# Reading a nanobody interface on the protease Prp

A tyrosine sits on a strand of our target, beside a cluster of isoleucines, offering a partner both an aromatic ring to lean on and a backbone to hydrogen-bond with. The target is the ribosomal processing cysteine protease Prp from Desulfitibacter, and our binder is a 112-residue nanobody. Every structure and effect I describe comes from computational prediction at the interface, and none is measured.

Here is the target: MVIVKIIFKDKDNKEIVGFQIEGHAHFSQKGQDIVCSAVSVLAQTTIIGLGKYLCESSFNYSIKDGYLDCKLQNKLTSDENKAAQILLTTMYLGIQSIEESYASHVRILKEV

And here is the starting nanobody: EVQLVESGGGLVQAGGSLRLSCVASGISIKYRIMAWYRQPPGNERDWVATILNKRGQYADSVKGRFTVSRDNAKNTLYLQMNSLEPEDTATYYCWDSMLDIWGQGTLVTVSS

Predicted starting complex, target first:
Amino acid sequence: MVIVKIIFKDKDNKEIVGFQIEGHAHFSQKGQDIVCSAVSVLAQTTIIGLGKYLCESSFNYSIKDGYLDCKLQNKLTSDENKAAQILLTTMYLGIQSIEESYASHVRILKEV
Amino acid sequence: EVQLVESGGGLVQAGGSLRLSCVASGISIKYRIMAWYRQPPGNERDWVATILNKRGQYADSVKGRFTVSRDNAKNTLYLQMNSLEPEDTATYYCWDSMLDIWGQGTLVTVSS
Repeated sequence: MVIVKIIFKDKDNKEIVGFQIEGHAHFSQKGQDIVCSAVSVLAQTTIIGLGKYLCESSFNYSIKDGYLDCKLQNKLTSDENKAAQILLTTMYLGIQSIEESYASHVRILKEV
Repeated sequence: EVQLVESGGGLVQAGGSLRLSCVASGISIKYRIMAWYRQPPGNERDWVATILNKRGQYADSVKGRFTVSRDNAKNTLYLQMNSLEPEDTATYYCWDSMLDIWGQGTLVTVSS
């Protein structure tokens, strides 16, 4: 099972400030590879986009086997925050769509 | 078919330098998040460096001595290793995070 944690700025669940993704399909087992790959590609593409539009100091990320996290820093410019929210919200919508079809393989947790 | 092929390893005296190469085929490395790992003899793989665009992240043990870079025209990832120490002895692996694909590794031996 893949656990996707979405970190919101406030309890209104509108502004995303980070995410964590952990879990894995069993190695060489086919049952979860497509779902894990879809979530991973969405998350990594989001980090690539953040790297294009945000300064290096505006976010941090870590990627390793079975684990990925990303966190916005405290002081983004208005333009940076706009770009970040588009990218992060698009990722969240894509992962929600996967969860709806594969609820036994993907779980979204929300936190503040 | 996607392949990563490392080269440039060898025997070097402490204080010396080596440049490792990772040639990719079947993917374009442009914009990708890619990394170098190393596996010391009898130990687990350790993270060395990650690149996103021109931004390098480094393990504390190699910071200031190692530089990760890429040449998009040659589809090649590099690791410049300076001021080598015996503790840098390991097999060095190139990794593509998006597809979770590893190269075969290149051995670096640093003699005292």

Numbering runs sequentially along each chain, without an antibody scheme. That tyrosine is the target's Y61, followed on its strand by I63, and a neighbouring helix carries S37, S40, V41, Q44, I47 and I48. Each round mutates the best binder so far, which I call the template, and is compared with it.

## CDR1 and CDR2, between strand and helix

Round 1 introduces T50Q/L52Y into CDR2, and predicted affinity drops sharply. The binder's T50 and L52 both rest against the target's Y61 beforehand. Their replacements leave that ring and hydrogen-bond to the target backbone, Q50 at I63 and Y52 at I48, while the binder's Q57 also stops lying against it. The new bonds seem poor payment for the lost packing, though I can't separate the two mutations.

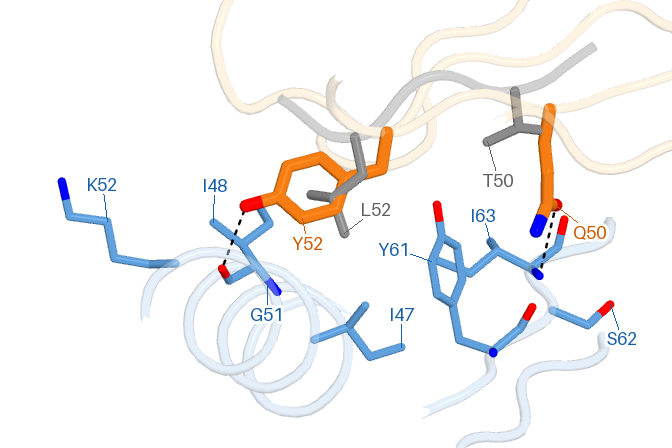
T50Q/L52Y near the target's I48, G51, Y61 and I63, with old side chains gray, new ones orange and target residues blue. Throughout, dashed lines are the polar contacts of just the one model drawn; the discussion ignores those that don't recur across predictions.

Round 2 is Y31M/Q57K, which I'd call neutral for predicted binding. In CDR1, methionine only grazes the target's I48, as tyrosine does. In CDR2, lysine preserves the glutamine's packing and backbone bond with the target's Y61 and adds a hydrogen bond to N60, while the binder's R55 exchanges backbone partners. The template stays.

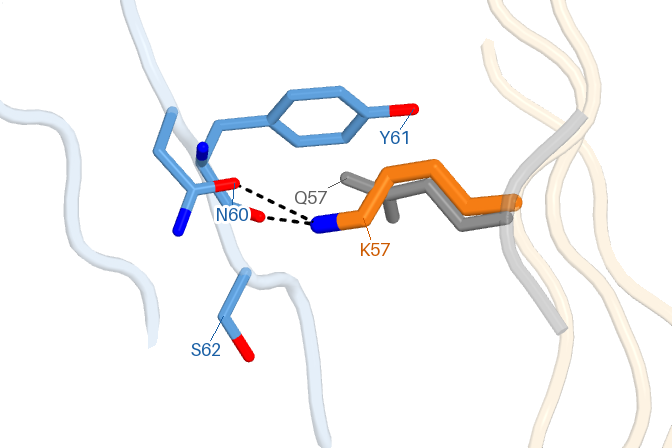
Q57K beside the target's N60, Y61 and S62.

In round 3, with I33G, predicted affinity rises. This CDR1 isoleucine lies against the target's I47, I48 and I63. Glycine gives that up, but its backbone hydrogen-bonds to the target's Q44. Nearby, the binder's Y31 settles against I48, its L52 against I47, and its T50 bonds to the I63 backbone, although N53, R55 and S97 each give up a hydrogen bond. My inference is that removing the side chain lets the loops seat better. I33G joins the template.

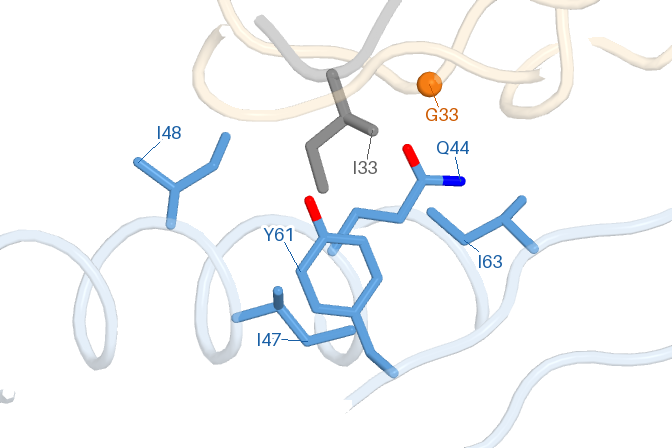
I33G with the target's Q44, I47, I48, Y61 and I63.

Round 4 introduces T50P, which decreases computed affinity. In this template, the binder's T50 both touches the target's I63 and bonds to its backbone. Proline has no hydrogen-bond donor and makes only faint contact, and the binder's L52 loses I63 too. New CDR3 contacts apparently don't compensate, so we keep threonine.

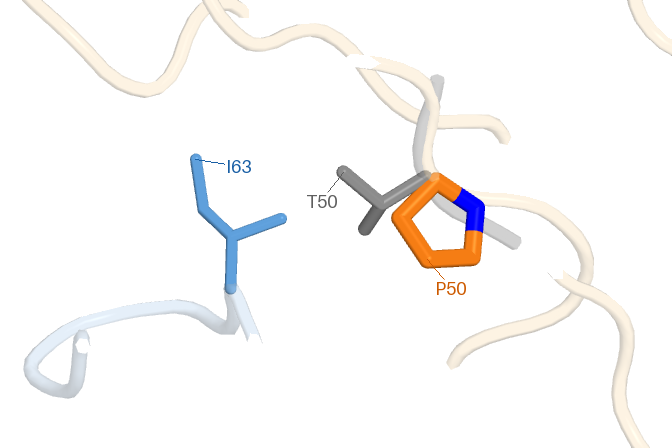
T50P next to the target's I63.

Round 5 is Q57K alone, and I'd call it a draw in predicted binding. Again the long side chain lies against the target's Y61, bonds to its backbone and reaches N60. The added bond brings no evident benefit, perhaps because water satisfies a lysine just as well. Q57 stays.

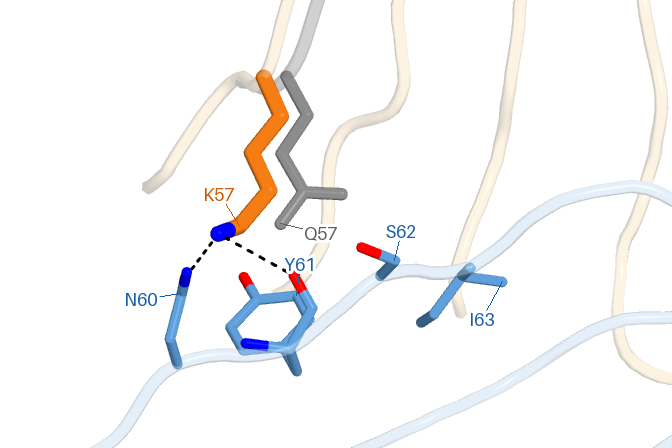
Q57K along the target strand from N60 to I63.

## CDR3 at the helix, CDR2 at the strand

In round 6, with S97N/M98H in CDR3, modelled affinity falls steeply. The binder's S97 hydrogen-bonds to the target's Q44, whereas asparagine simply presses against Q44 and I63. M98 covers the target's V41 and Q44 and bonds to the S37 backbone, and histidine retains only V41. The loop's grip on the helix looks weaker, but either mutation could be responsible.

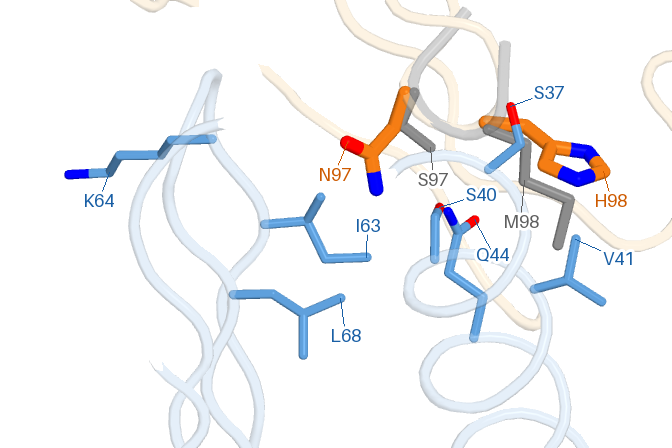
S97N/M98H facing the target's S37, S40, V41, Q44 and I63.

Round 7 introduces M98Y and leaves predicted affinity essentially unchanged. Tyrosine keeps the methionine's contacts with the target's S37, V41 and Q44 and extends to S40, while the binder's L99 and D100 meet the target loop at G31 and K30. A ring evidently fits here, yet the extra contact earns nothing, and M98 remains.

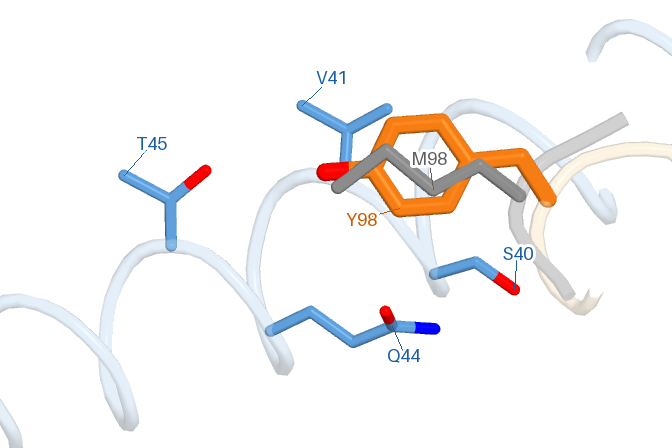
M98Y against the target's S40, V41 and Q44.

Round 8 is R55F/Q57Y in CDR2, which I'd call a heavy loss for predicted binding. In the template, both binder residues lie against the target's Y61, with R55 bonding to N60 and Q57 to the Y61 backbone. The mutant cannot be placed reliably on the target, so I have no new contacts to interpret. Stiff rings may be poor substitutes for flexible hydrogen-bond donors along this strand.

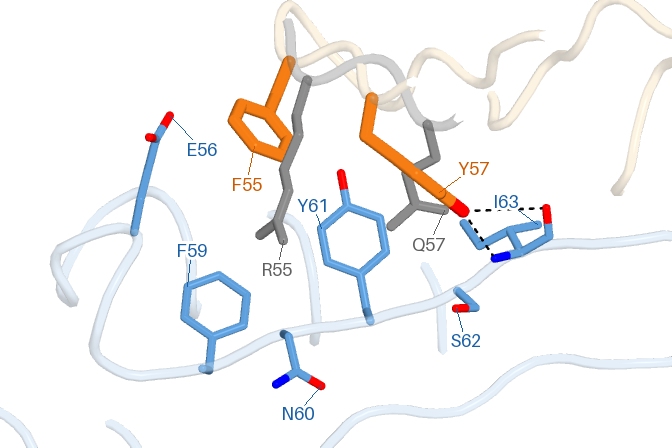
R55F/Q57Y beside the target's E56, F59, N60 and Y61.

## The loops around the target's Q44

In round 9, with G33N, predicted affinity falls a long way. Asparagine hydrogen-bonds to the target's Y61 and touches I63, but the glycine's backbone bond to Q44 disappears. The binder's T50 and L52 also lose contacts with I63, despite CDR2 gains elsewhere. This looks like a partial undoing of the arrangement that glycine allows.

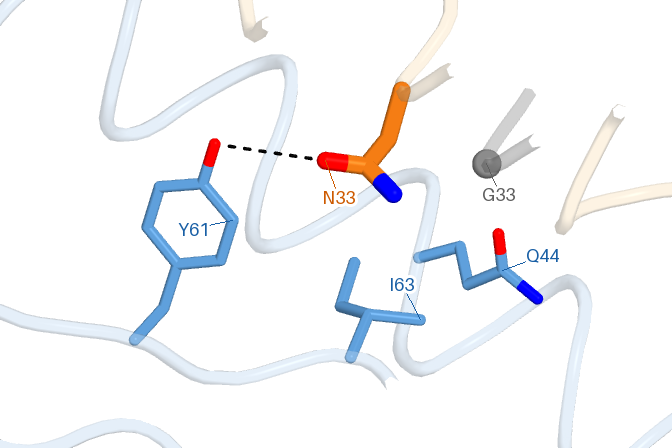
G33N among the target's Q44, Y61 and I63.

Round 10 introduces L99I into CDR3, with no real change in computed affinity. Leucine only brushes the target's S37, and isoleucine brushes S37 and G31. A similar side chain at such a lightly engaged position probably has little to alter, so the template is unchanged.

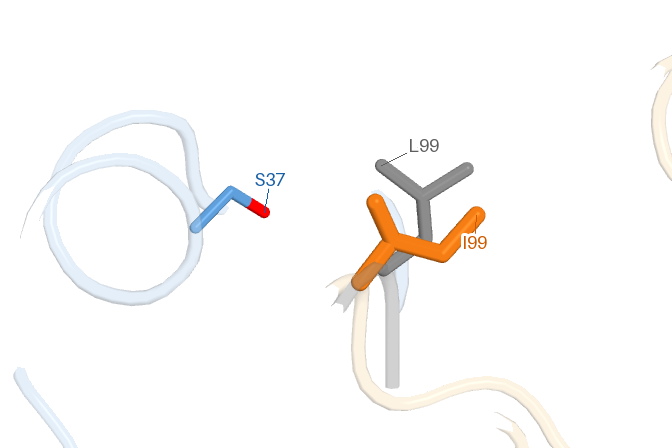
L99I near the target's S37.

Round 11 is Y31R/S97Y, and I'd call the predicted result even. Arginine loosens the binder's contact with the target's I48. Tyrosine at 97 trades the serine's hydrogen bond to the target's Q44 for packing against S40, Q44, I63 and L68, and the binder's M98 shifts off Q44 toward S37 and S40. Gains and losses may cancel, but position 97 can evidently accommodate a large residue. Neither mutation is kept.

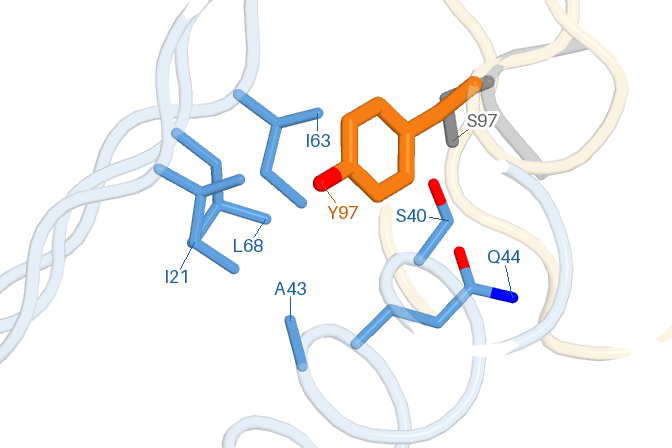
S97Y with the target's S40, Q44, I63 and L68.

In round 12, with G33W/S97M, predicted affinity drops dramatically. Both original binder residues hydrogen-bond to the target's Q44, and the mutant yields no trustworthy arrangement to inspect. I suspect crowding by tryptophan, since position 97 has just accepted tyrosine, but the pair doesn't establish that.

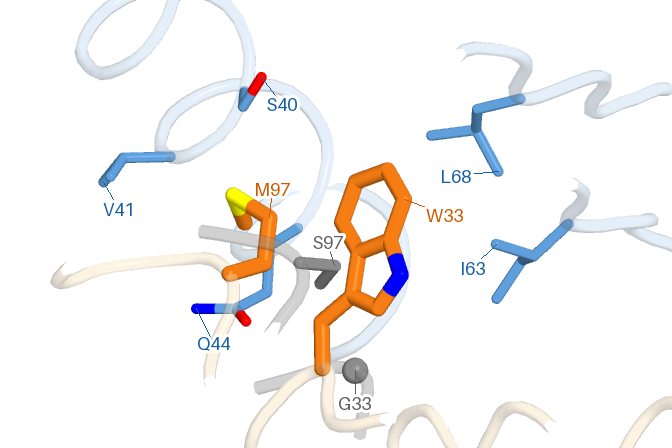
G33W/S97M around the target's S40, V41, Q44 and I63.

## The isoleucine patch and its neighbours

Round 13 introduces N53G/S97A and lowers modelled affinity. In CDR2, N53 bonds to the backbone of the target's I47, whereas glycine holds no lasting contact. In CDR3, alanine loses the serine's bond to the target's Q44 and only skims the surface. Both positions give something up without an obvious replacement, and the template stands.

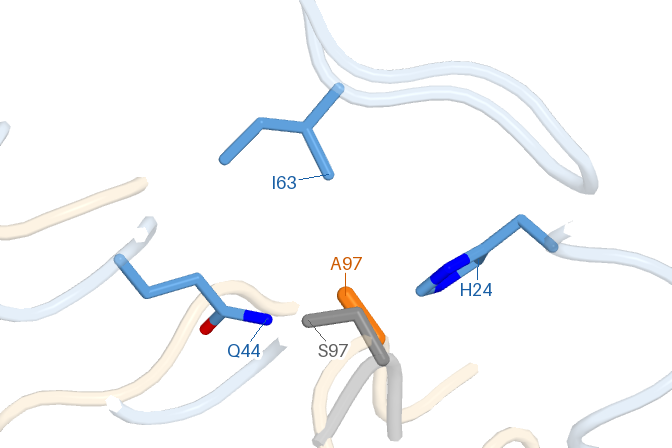
S97A near the target's H24, Q44 and I63.

Round 14 is L52F, which I'd call a setback for predicted binding. The binder's leucine nestles among the target's I47, I48, Y61 and I63, with a backbone bond to Y61. Phenylalanine touches them all and adds Q44, but that bond goes, as does the binder's Y31 contact with I48. The larger ring probably disturbs a fit that already suits leucine.

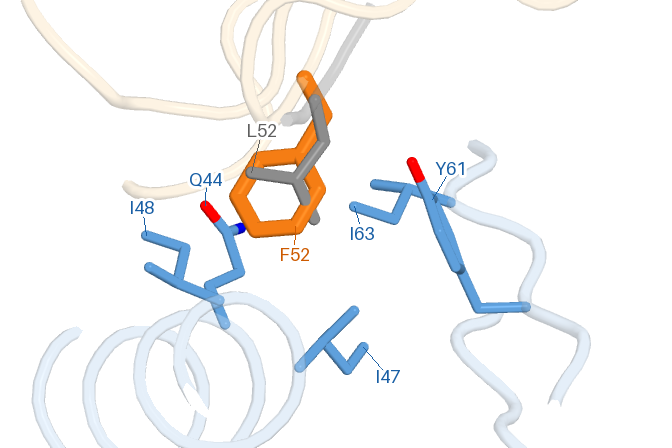
L52F among the target's Q44, I47, I48, Y61 and I63.

In round 15, with G33R/L99Q, computed affinity falls severely. The pair replaces the glycine that bonds to the target's Q44 and the leucine that grazes S37, and the model finds no dependable binding geometry. Arginine is my suspect, given the other results at binder position 33, although glutamine at 99 is untested alone.

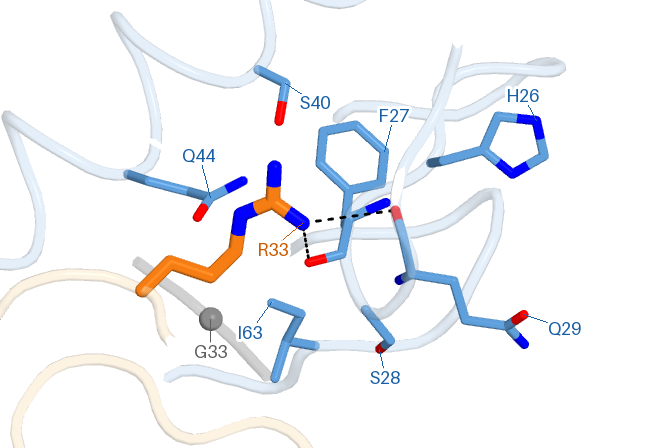
G33R with the target's H26, F27, S40, Q44 and I63.

Round 16 introduces N53L/S97A and increases predicted affinity. Leucine exchanges the asparagine's bond to the target's I47 backbone for packing against I48, F59 and Y61, plus a backbone bond to Y61. A97 makes a backbone bond with the target's S40 in place of the serine's bond to Q44. The binder's D100 also meets the target's K30, while its Y31 leaves I48.

Compare round 13, which has the same template and the same alanine. Leucine at 53 outperforms glycine, plausibly by covering this hydrophobic patch. Alanine's own contribution remains unknown, and both mutations enter the template.

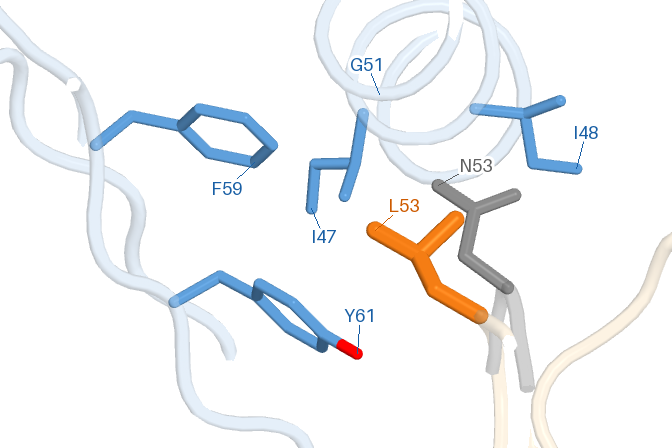
N53L beside the target's I47, I48, F59 and Y61.

Round 17 is G33S, and I'd call it a major loss for predicted binding. Serine touches the target's I63 but forfeits the glycine's backbone bond to Q44. In CDR3, W95 leaves the target's I63, A97 loses its bond with S40, and D100 loses its salt bridge to K30. Even a small side chain seems enough to unseat the neighbouring loop, so glycine stays.

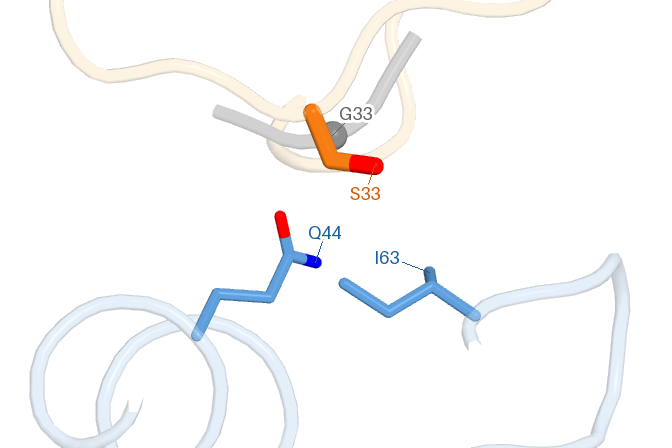
G33S by the target's Q44 and I63.

## The whole interface

The best design carries I33G/N53L/S97A. It is predicted to bind far better than the starting nanobody, and its modelled interface is confident.

Here is its sequence: EVQLVESGGGLVQAGGSLRLSCVASGISIKYRGMAWYRQPPGNERDWVATILLKRGQYADSVKGRFTVSRDNAKNTLYLQMNSLEPEDTATYYCWDAMLDIWGQGTLVTVSS

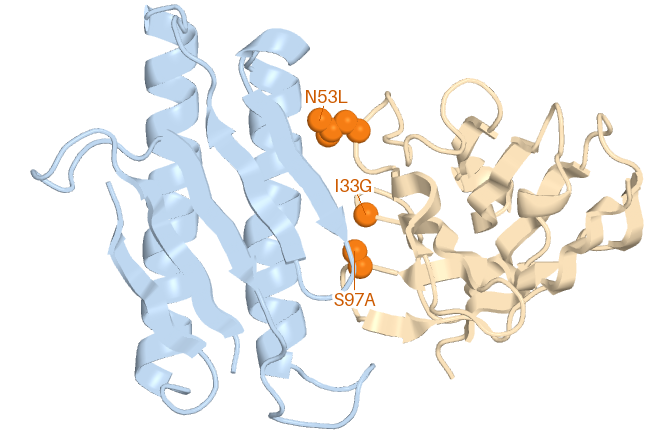
The complete complex, with the target pale blue, the binder pale orange and the side chains of I33G/N53L/S97A as orange spheres.

So what does this target want? The predictions favor leucines at binder positions 52 and 53, together covering the target's I47, I48, F59, Y61 and I63. At 33 they favor glycine, whose backbone reaches the target's Q44. Along the strand they favor side chains that hydrogen-bond to the target backbone: threonine at 50, and glutamine or lysine at 57. The binder's R55 adds a salt bridge to the target's E56.

In CDR3, the predictions accept methionine or tyrosine at 98, against the target's V41 and Q44. Position 97 appears more flexible, with alanine in the best design, and 99 takes leucine or isoleucine. The binder's W95 against the target's I63, K64 and D65, and its D100 salt bridge to K30, also belong to the modelled interface, though neither position is varied here.

The predictions argue against any side chain tried at 33, proline at 50 and aromatic rings at 52. They also disfavor the pairs R55F/Q57Y and S97N/M98H. Across this site, they reward extra contact only when the loops still appear to sit well against the strand and helix.